Engineer: The target is a DUF2513 domain-containing protein from Pseudomonas sp. ICMP 460, possibly a single domain of it. What is the site like?

Analyst: It combines isoleucine-rich helices with neighbouring strands and loops. All structures and binding outcomes here come from computational prediction, not measurement.

Engineer: The target sequence is: MERNLNLALSILQTVAKHQDLAGISSMLLINSLMGTQNGIQAIQCDGYIDLIHHLDLLVGAGYLLCHGRNPSLIGDEVGCSNEPTFYHLTWAGHDLLDALSSR

The starting minibinder, our first parent sequence, is: NSLREFREAVLEAIKFFDENYDKLSADELKRRIKIHMKRILKILKRIAKESRSIGYLPKNLFYELKDYFASKIEEKRKNQ

Backbone model:
Amino acid sequence: MERNLNLALSILQTVAKHQDLAGISSMLLINSLMGTQNGIQAIQCDGYIDLIHHLDLLVGAGYLLCHGRNPSLIGDEVGCSNEPTFYHLTWAGHDLLDALSSR
Amino acid sequence: NSLREFREAVLEAIKFFDENYDKLSADELKRRIKIHMKRILKILKRIAKESRSIGYLPKNLFYELKDYFASKIEEKRKNQ
């Protein structure tokens, strides 16, 4: 997987712009970046996989925190509750945003 | 990789649904979509074991898709 610094900048900017105390929901983040209204539209876009991989990259590198309230995949049932996933910037994430913005 | 496999399975389910909505009864659509959703769930469980951070995103989409199909199938049942 290659890093796309323009995509990383776009992700960090969108998180910073829209996050509140709980962060930004994954659905709002993805839809804002893809220009879509829902996840069904977003997954059909060519850039969907690259976006998800860059979110994972930024989380793994410590620039974003990814959290949810309850991992509903513990059971085998399809009917588990749909709890939102949230992202927010870490201190390092703010530093990276500043660095990428001034290049 | 499992995320790409997940996307492909979701796209196949959507394509099947779009192409067959007018051709199949609500009961047959429900039966066929259930097969697609079980396959997608299996891939989702694999992703969740491989990466906790990625697994949350496909889970949210899985439930969005499930609700979408259920809503459209129920709409078709009311019109039959």

The first design changes binder arginine 7 to isoleucine and tyrosine 68 to tryptophan. Arg7 hydrogen-bonds to the target backbone at Ile43, Gln44 and Cys45, while Tyr68 rests on target Ile40. Could this cost the binder some grip?

Analyst: Yes, the predicted grip loosens. Trp68 still meets Ile40, and Ile7 lies against target Ile43, Tyr48 and Ile49. Its side chain cannot hydrogen-bond, which probably matters.

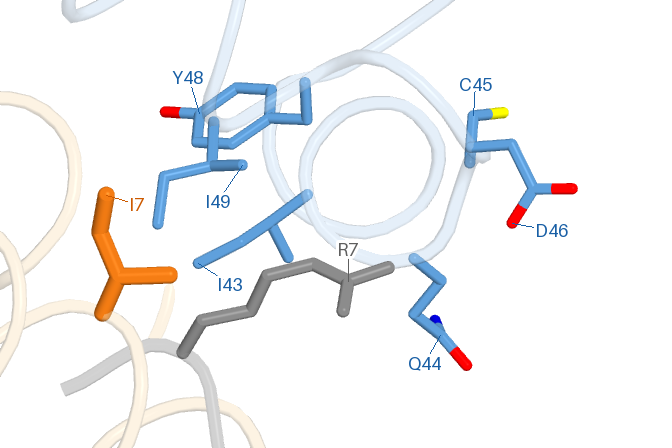
Arginine 7 to isoleucine near target Ile43, Gln44 and Cys45, with the old side chain gray, the new orange and target residues blue. The close-ups each come from a single predicted structure, whose polar contacts are dashed; some don't hold up in repeat predictions, and the text doesn't count them.

Engineer: Next come serine 53 to valine and lysine 59 to glutamate, in the binder's third helix. Ser53 hydrogen-bonds to target Asp56, and Lys59 grazes target Pro71, Asn82 and Glu83. Does the pair help or hurt?

Analyst: It helps in the prediction, giving a new parent sequence. The binder shifts, Val53 only brushes the target, and Glu59 hydrogen-bonds to the target's Met27 backbone. Binder Arg52 gains a salt bridge with target Asp56. Neither substitution can be credited alone.

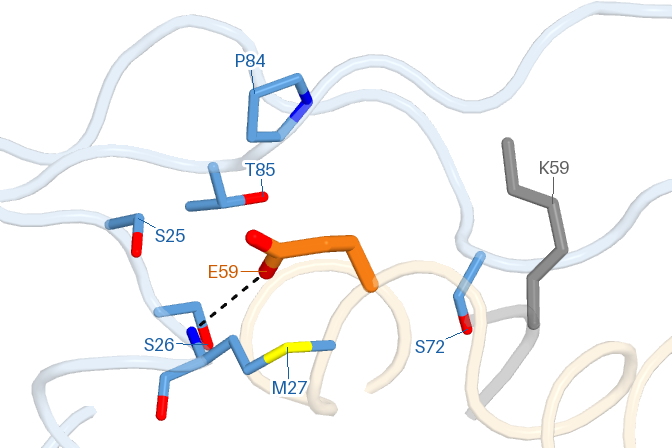
Lysine 59 to glutamate near target Met27 and Pro84, with the old binder overlaid on the new pose.

Engineer: Take arginine 7 to lysine with phenylalanine 62 to leucine. Arg7 has its backbone bonds, and Phe62 skims target Ile74. Is binding tighter or looser than the parent's?

Analyst: Looser, as modelled. The pose moves, and Lys7 keeps only the bond to target Cys45. Charge alone seems a poor replacement for arginine's branched hydrogen-bonding tip.

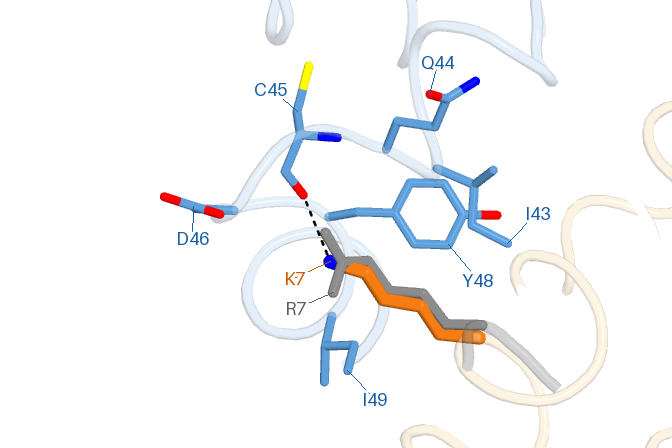
Arginine 7 to lysine beside target Ile43, Gln44 and Cys45.

Engineer: Binder Glu59 bonds to the target backbone at Met27, and Glu64 at Gly39 and Ile40. Could glutamate 59 to arginine and glutamate 64 to arginine weaken the hold?

Analyst: Yes, the computed hold is far weaker. The binder shifts and those bonds vanish, plausibly because arginine cannot accept hydrogen bonds from backbone amides as glutamate can.

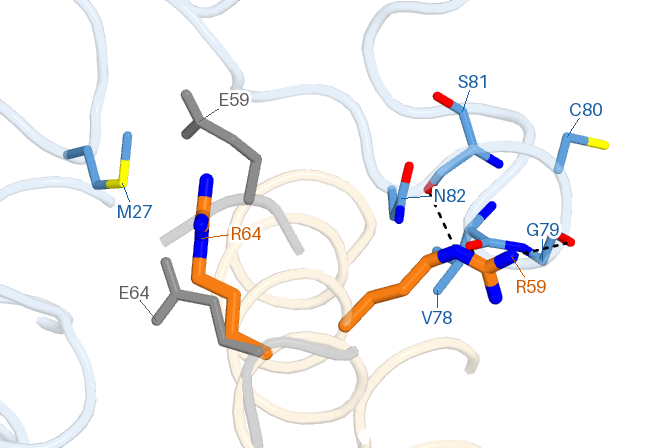
Glutamates 59 and 64 to arginine near target Met27 and Ser81, with the old binder overlaid on the new pose.

Engineer: Do leucine 3 to phenylalanine, tyrosine 63 to lysine and tyrosine 68 to arginine help or hurt? Leu3 touches target Ile49 and Ile52, Tyr63 target Ile74, and Tyr68 target Ile40.

Analyst: They hurt predicted binding. Phe3 keeps only Ile52, Lys63 finds no stable partner, and Arg68 stays on Ile40. Thinner hydrophobic packing may be responsible.

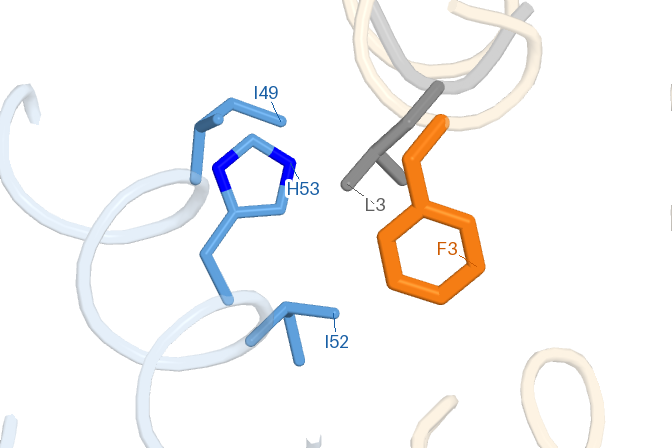
Leucine 3 to phenylalanine beside target Ile49, Ile52 and His53.

Engineer: Now valine 10 to tryptophan, lysine 45 to isoleucine and tyrosine 56 to threonine. Val10 sits on target Ile43 and Lys45 on target Leu73, while Tyr56 hydrogen-bonds to target Asp56 and Arg69. Tighter or looser?

Analyst: Far looser in the prediction, with no reliable placement of the binder. Tryptophan might crowd Ile43, but there are no trustworthy contacts to show it.

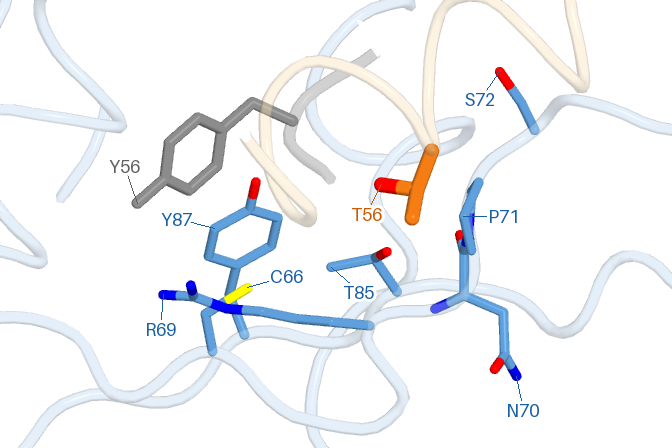
Tyrosine 56 to threonine near target Cys66, Arg69 and Tyr87, with the variant overlaid on the earlier pose.

Engineer: Could phenylalanine 6 to methionine, arginine 7 to histidine and isoleucine 14 to threonine cost grip? All sit in the binder's first helix, against target Ile43 or Gln44.

Analyst: Yes, the predicted loss is large, and again the pose is uncertain. Histidine may be too short for arginine's bonds, though the cause is unresolved.

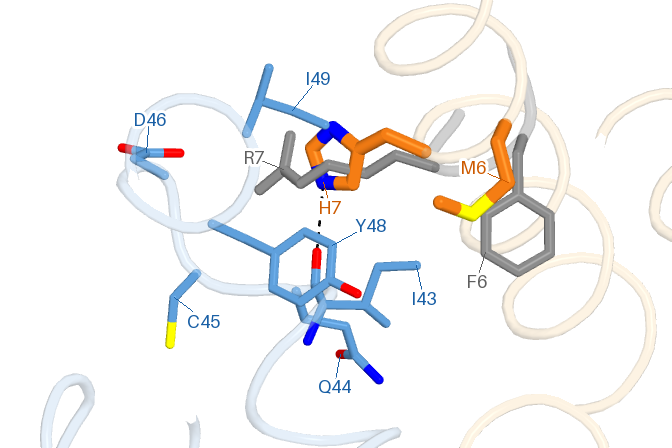
Arginine 7 to histidine and phenylalanine 6 to methionine near target Ile43, Gln44 and Cys45.

Engineer: What about leucine 44 to phenylalanine, leucine 57 to arginine and asparagine 60 to aspartate? Leu44 contacts target Leu73, Leu57 grazes target Ser26 and Tyr48, and Asn60 grazes target Asn82. Help or hurt?

Analyst: They hurt, by prediction. In a shifted pose, Arg57 bonds to the target's Cys66 and Arg69 backbone, and Asp60 to target Ser26 and Thr85. Those gains apparently fail to offset losses elsewhere, including binder Tyr56's bond to target Asp56.

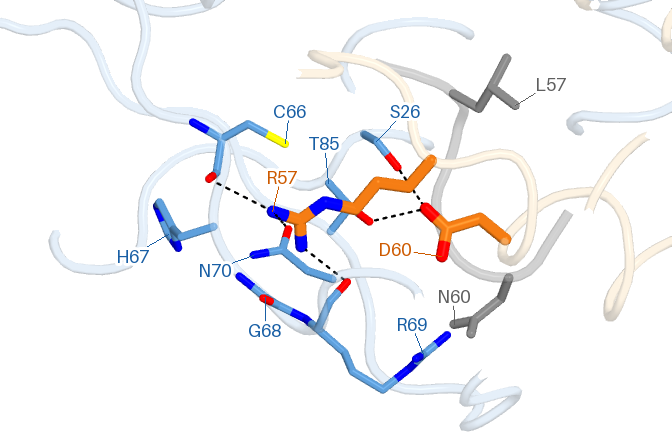
Leucine 57 to arginine and asparagine 60 to aspartate near target Ser26, Cys66 and Thr85, with the old binder overlaid on the new pose.

Engineer: Consider alanine 48 to isoleucine, leucine 57 to isoleucine and asparagine 60 to glutamate. Ala48 hardly reaches target Leu73, and the other two have those same glancing contacts. Tighter or looser?

Analyst: Tighter, as modelled, so this becomes the parent sequence. The pose shifts, Ile48 meets target Ile74, and Ile57 nestles among target Ser26, Ile30, Tyr48 and Ile52. Glu60 hydrogen-bonds to target Ser26 and Thr85. Since aspartate reached those too, the added hydrophobic packing may be the difference.

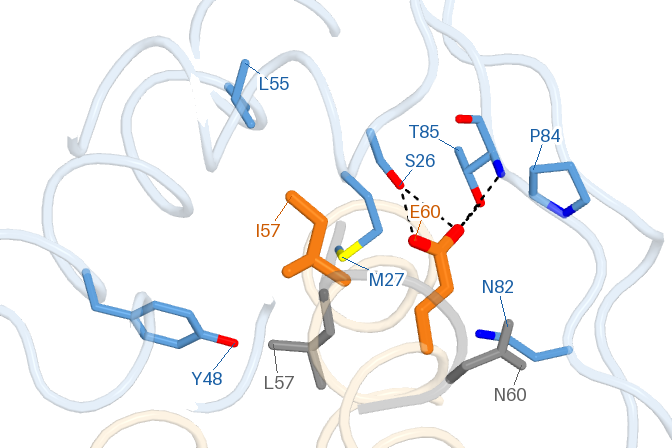
Leucine 57 to isoleucine and asparagine 60 to glutamate near target Ser26, Tyr48 and Thr85.

Engineer: Could arginine 7 to threonine, phenylalanine 62 to leucine and leucine 65 to methionine loosen the grip? Arg7 retains its backbone bonds, Phe62 has no lasting contact, and Leu65 lies on target Ile40.

Analyst: Yes, the predicted grip loosens greatly. Leu62 reaches target Val78 and Met65 keeps Ile40, but Thr7 makes none of arginine's bonds, probably being too short.

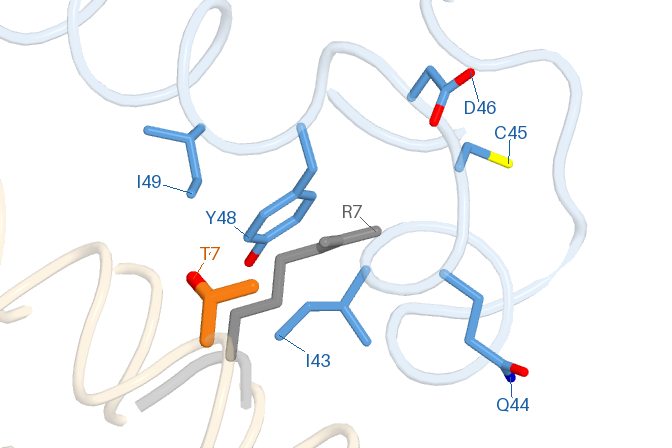
Arginine 7 to threonine beside target Ile43, Cys45 and Ile49.

Engineer: Do phenylalanine 6 to isoleucine and arginine 7 to phenylalanine help or hurt? Both original residues lean on target Ile43, with Arg7 also bonding to the backbone.

Analyst: They hurt badly in the prediction. Ile6 loses contact, while Phe7 spreads over target Ile43, Tyr48, Ile49 and Ile52. Broader packing seemingly cannot replace the hydrogen bonds.

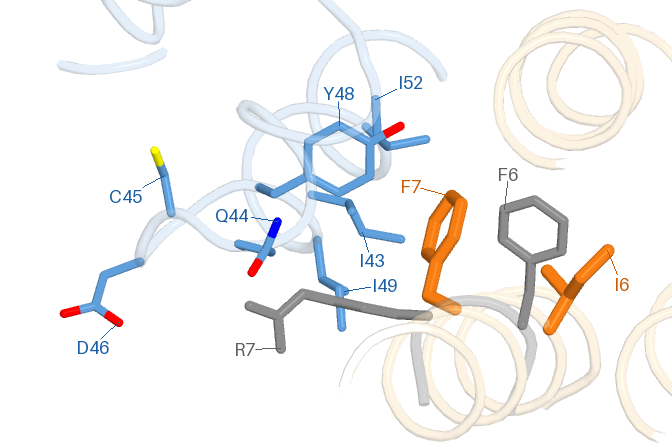
Arginine 7 to phenylalanine and phenylalanine 6 to isoleucine near target Ile43, Tyr48 and Ile49.

Engineer: Next are isoleucine 14 to leucine and tyrosine 56 to alanine. Ile14 skims target Ile40 and Gln44, and Tyr56 covers target Cys66, Gly68 and Thr85. Tighter or looser?

Analyst: Neither; predicted binding is about the same, and the parent stays. Ala56 keeps Thr85, Leu14 settles on Ile40, and binder Val53 picks up Cys66, perhaps compensating for the missing ring.

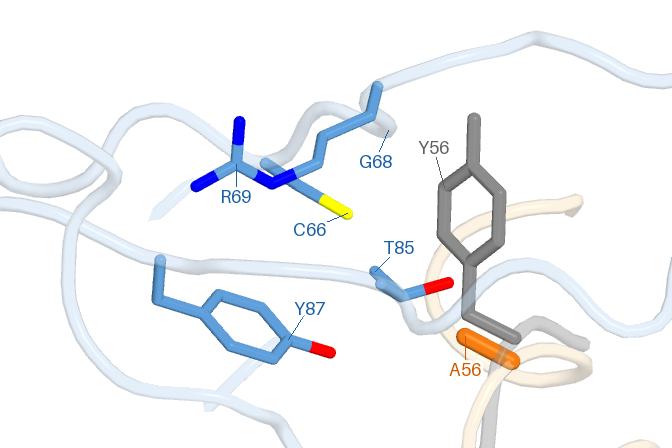
Tyrosine 56 to alanine near target Cys66, Gly68 and Thr85.

Engineer: Could arginine 52 to proline and tyrosine 63 to aspartate cost grip? Arg52 sits close to target Arg69, and Tyr63 rests on target Asn82.

Analyst: No, the predicted grip tightens, and this is the new parent sequence. Pro52 brushes target Pro71, while Asp63 forms a salt bridge with Arg69. Trading repulsion for attraction there is a likely reason. Binder Lys45 also gains a bond to target Asp76.

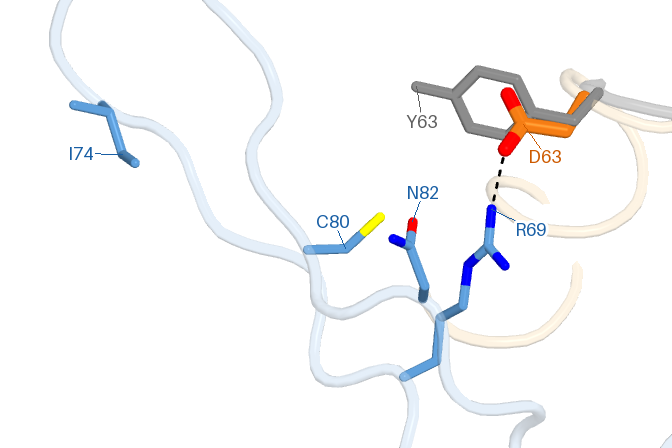
Tyrosine 63 to aspartate near target Arg69 and Asn82.

Engineer: Do lysine 45 to arginine and tyrosine 56 to glycine help or hurt? Lys45 forms a salt bridge with target Asp76, and Tyr56 now lies along target Cys66, His67 and the Arg69 to Pro71 loop.

Analyst: They hurt modelled binding. Arg45 has no steady partner, and Gly56 only grazes target Thr85. Both losses may count, although alanine at 56 was tolerated in the previous parent.

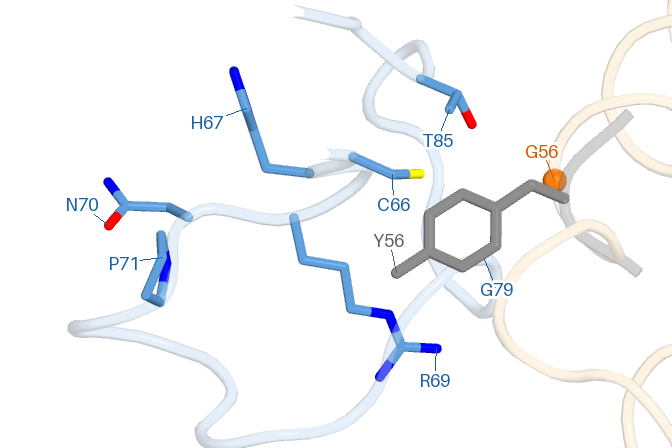
Tyrosine 56 to glycine near target Cys66, Asn70 and Thr85.

Engineer: Take isoleucine 14 to alanine, lysine 49 to arginine and tyrosine 56 to arginine. Ile14 touches target Gln44, Lys49 touches target Leu73, and Tyr56 lines that loop. Tighter or looser?

Analyst: Looser, by prediction. Ala14 loses contact and Arg49 keeps Leu73. Arg56 hydrogen-bonds to target His67, Gly68 and Asn70, but positive charge near target Arg69 may be unwelcome.

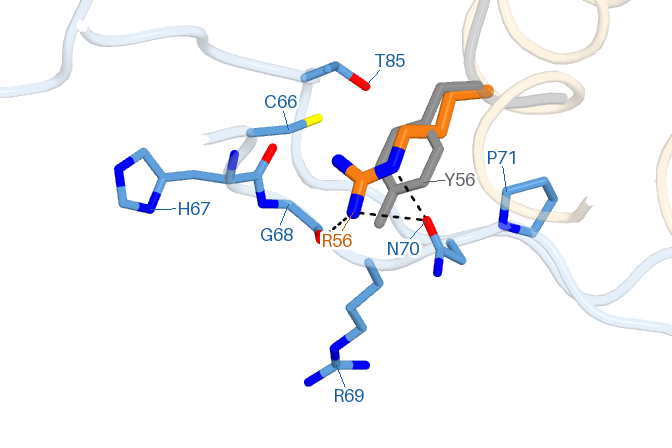
Tyrosine 56 to arginine beside target His67, Gly68, Arg69 and Asn70.

Engineer: Could glycine 55 to tyrosine, glutamate 60 to tyrosine and glutamate 64 to leucine weaken the hold? Gly55 grazes target Pro71, Glu60 bonds to target Ser26 and Thr85, and Glu64 to the target's Gly39 backbone.

Analyst: Yes, the computed hold is much weaker. Tyr55 brushes target Asn70, Tyr60 meets target Met27, and Leu64 rests on target Gly39 and Ile40. Losing the glutamates' hydrogen bonds is the likely cost.

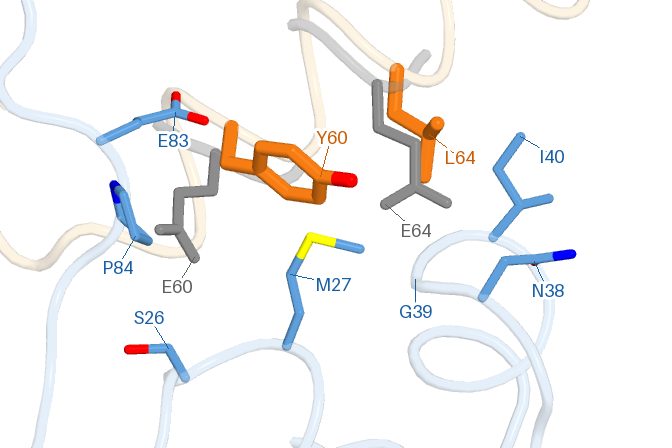
Glutamate 60 to tyrosine and glutamate 64 to leucine near target Ser26, Met27, Gly39 and Ile40.

Engineer: Which design is best overall?

Analyst: The one carrying binder Ile48, Pro52, Val53, Ile57, Glu59, Glu60 and Asp63. It is predicted to bind far better than the start, with a confidently modelled interface.

Its sequence is: NSLREFREAVLEAIKFFDENYDKLSADELKRRIKIHMKRILKILKRIIKESPVIGYIPEELFDELKDYFASKIEEKRKNQ

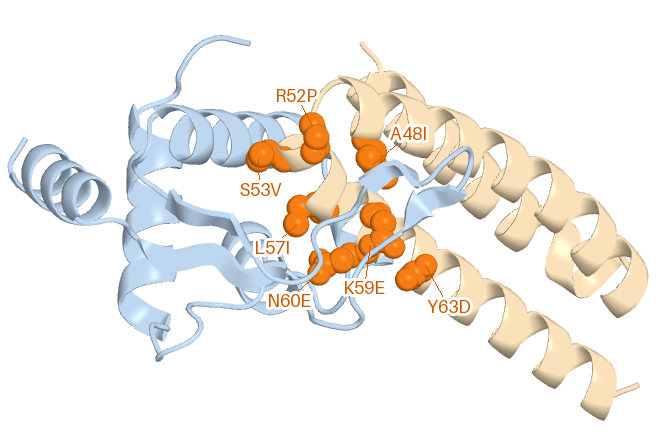
The final complex, with the target pale blue, the binder pale orange and side chains that differ from the start as orange spheres.

Engineer: What does this target want from a binder?

Analyst: Substitutions came in groups, so individual roles are inferred. The predictions favor binder Arg7 bonding to the target backbone from Ile43 to Cys45, with hydrophobic residues at binder positions 3, 6, 10, 61, 65 and 68 covering target Ile40, Ile43, Ile49 and Ile52. They favor binder Ile57 against target Ile30, and binder Ile48 and Lys45 along the target stretch from Pro71 to Val78.

Acidic side chains suit the binder's third helix: Glu59 and Asp63 pair with target Arg69, Glu60 with target Ser26 and Thr85, and Glu64 with target Gly39. The predictions discourage replacing Arg7, giving up those glutamates' hydrogen bonds, or placing positive charge near target Arg69.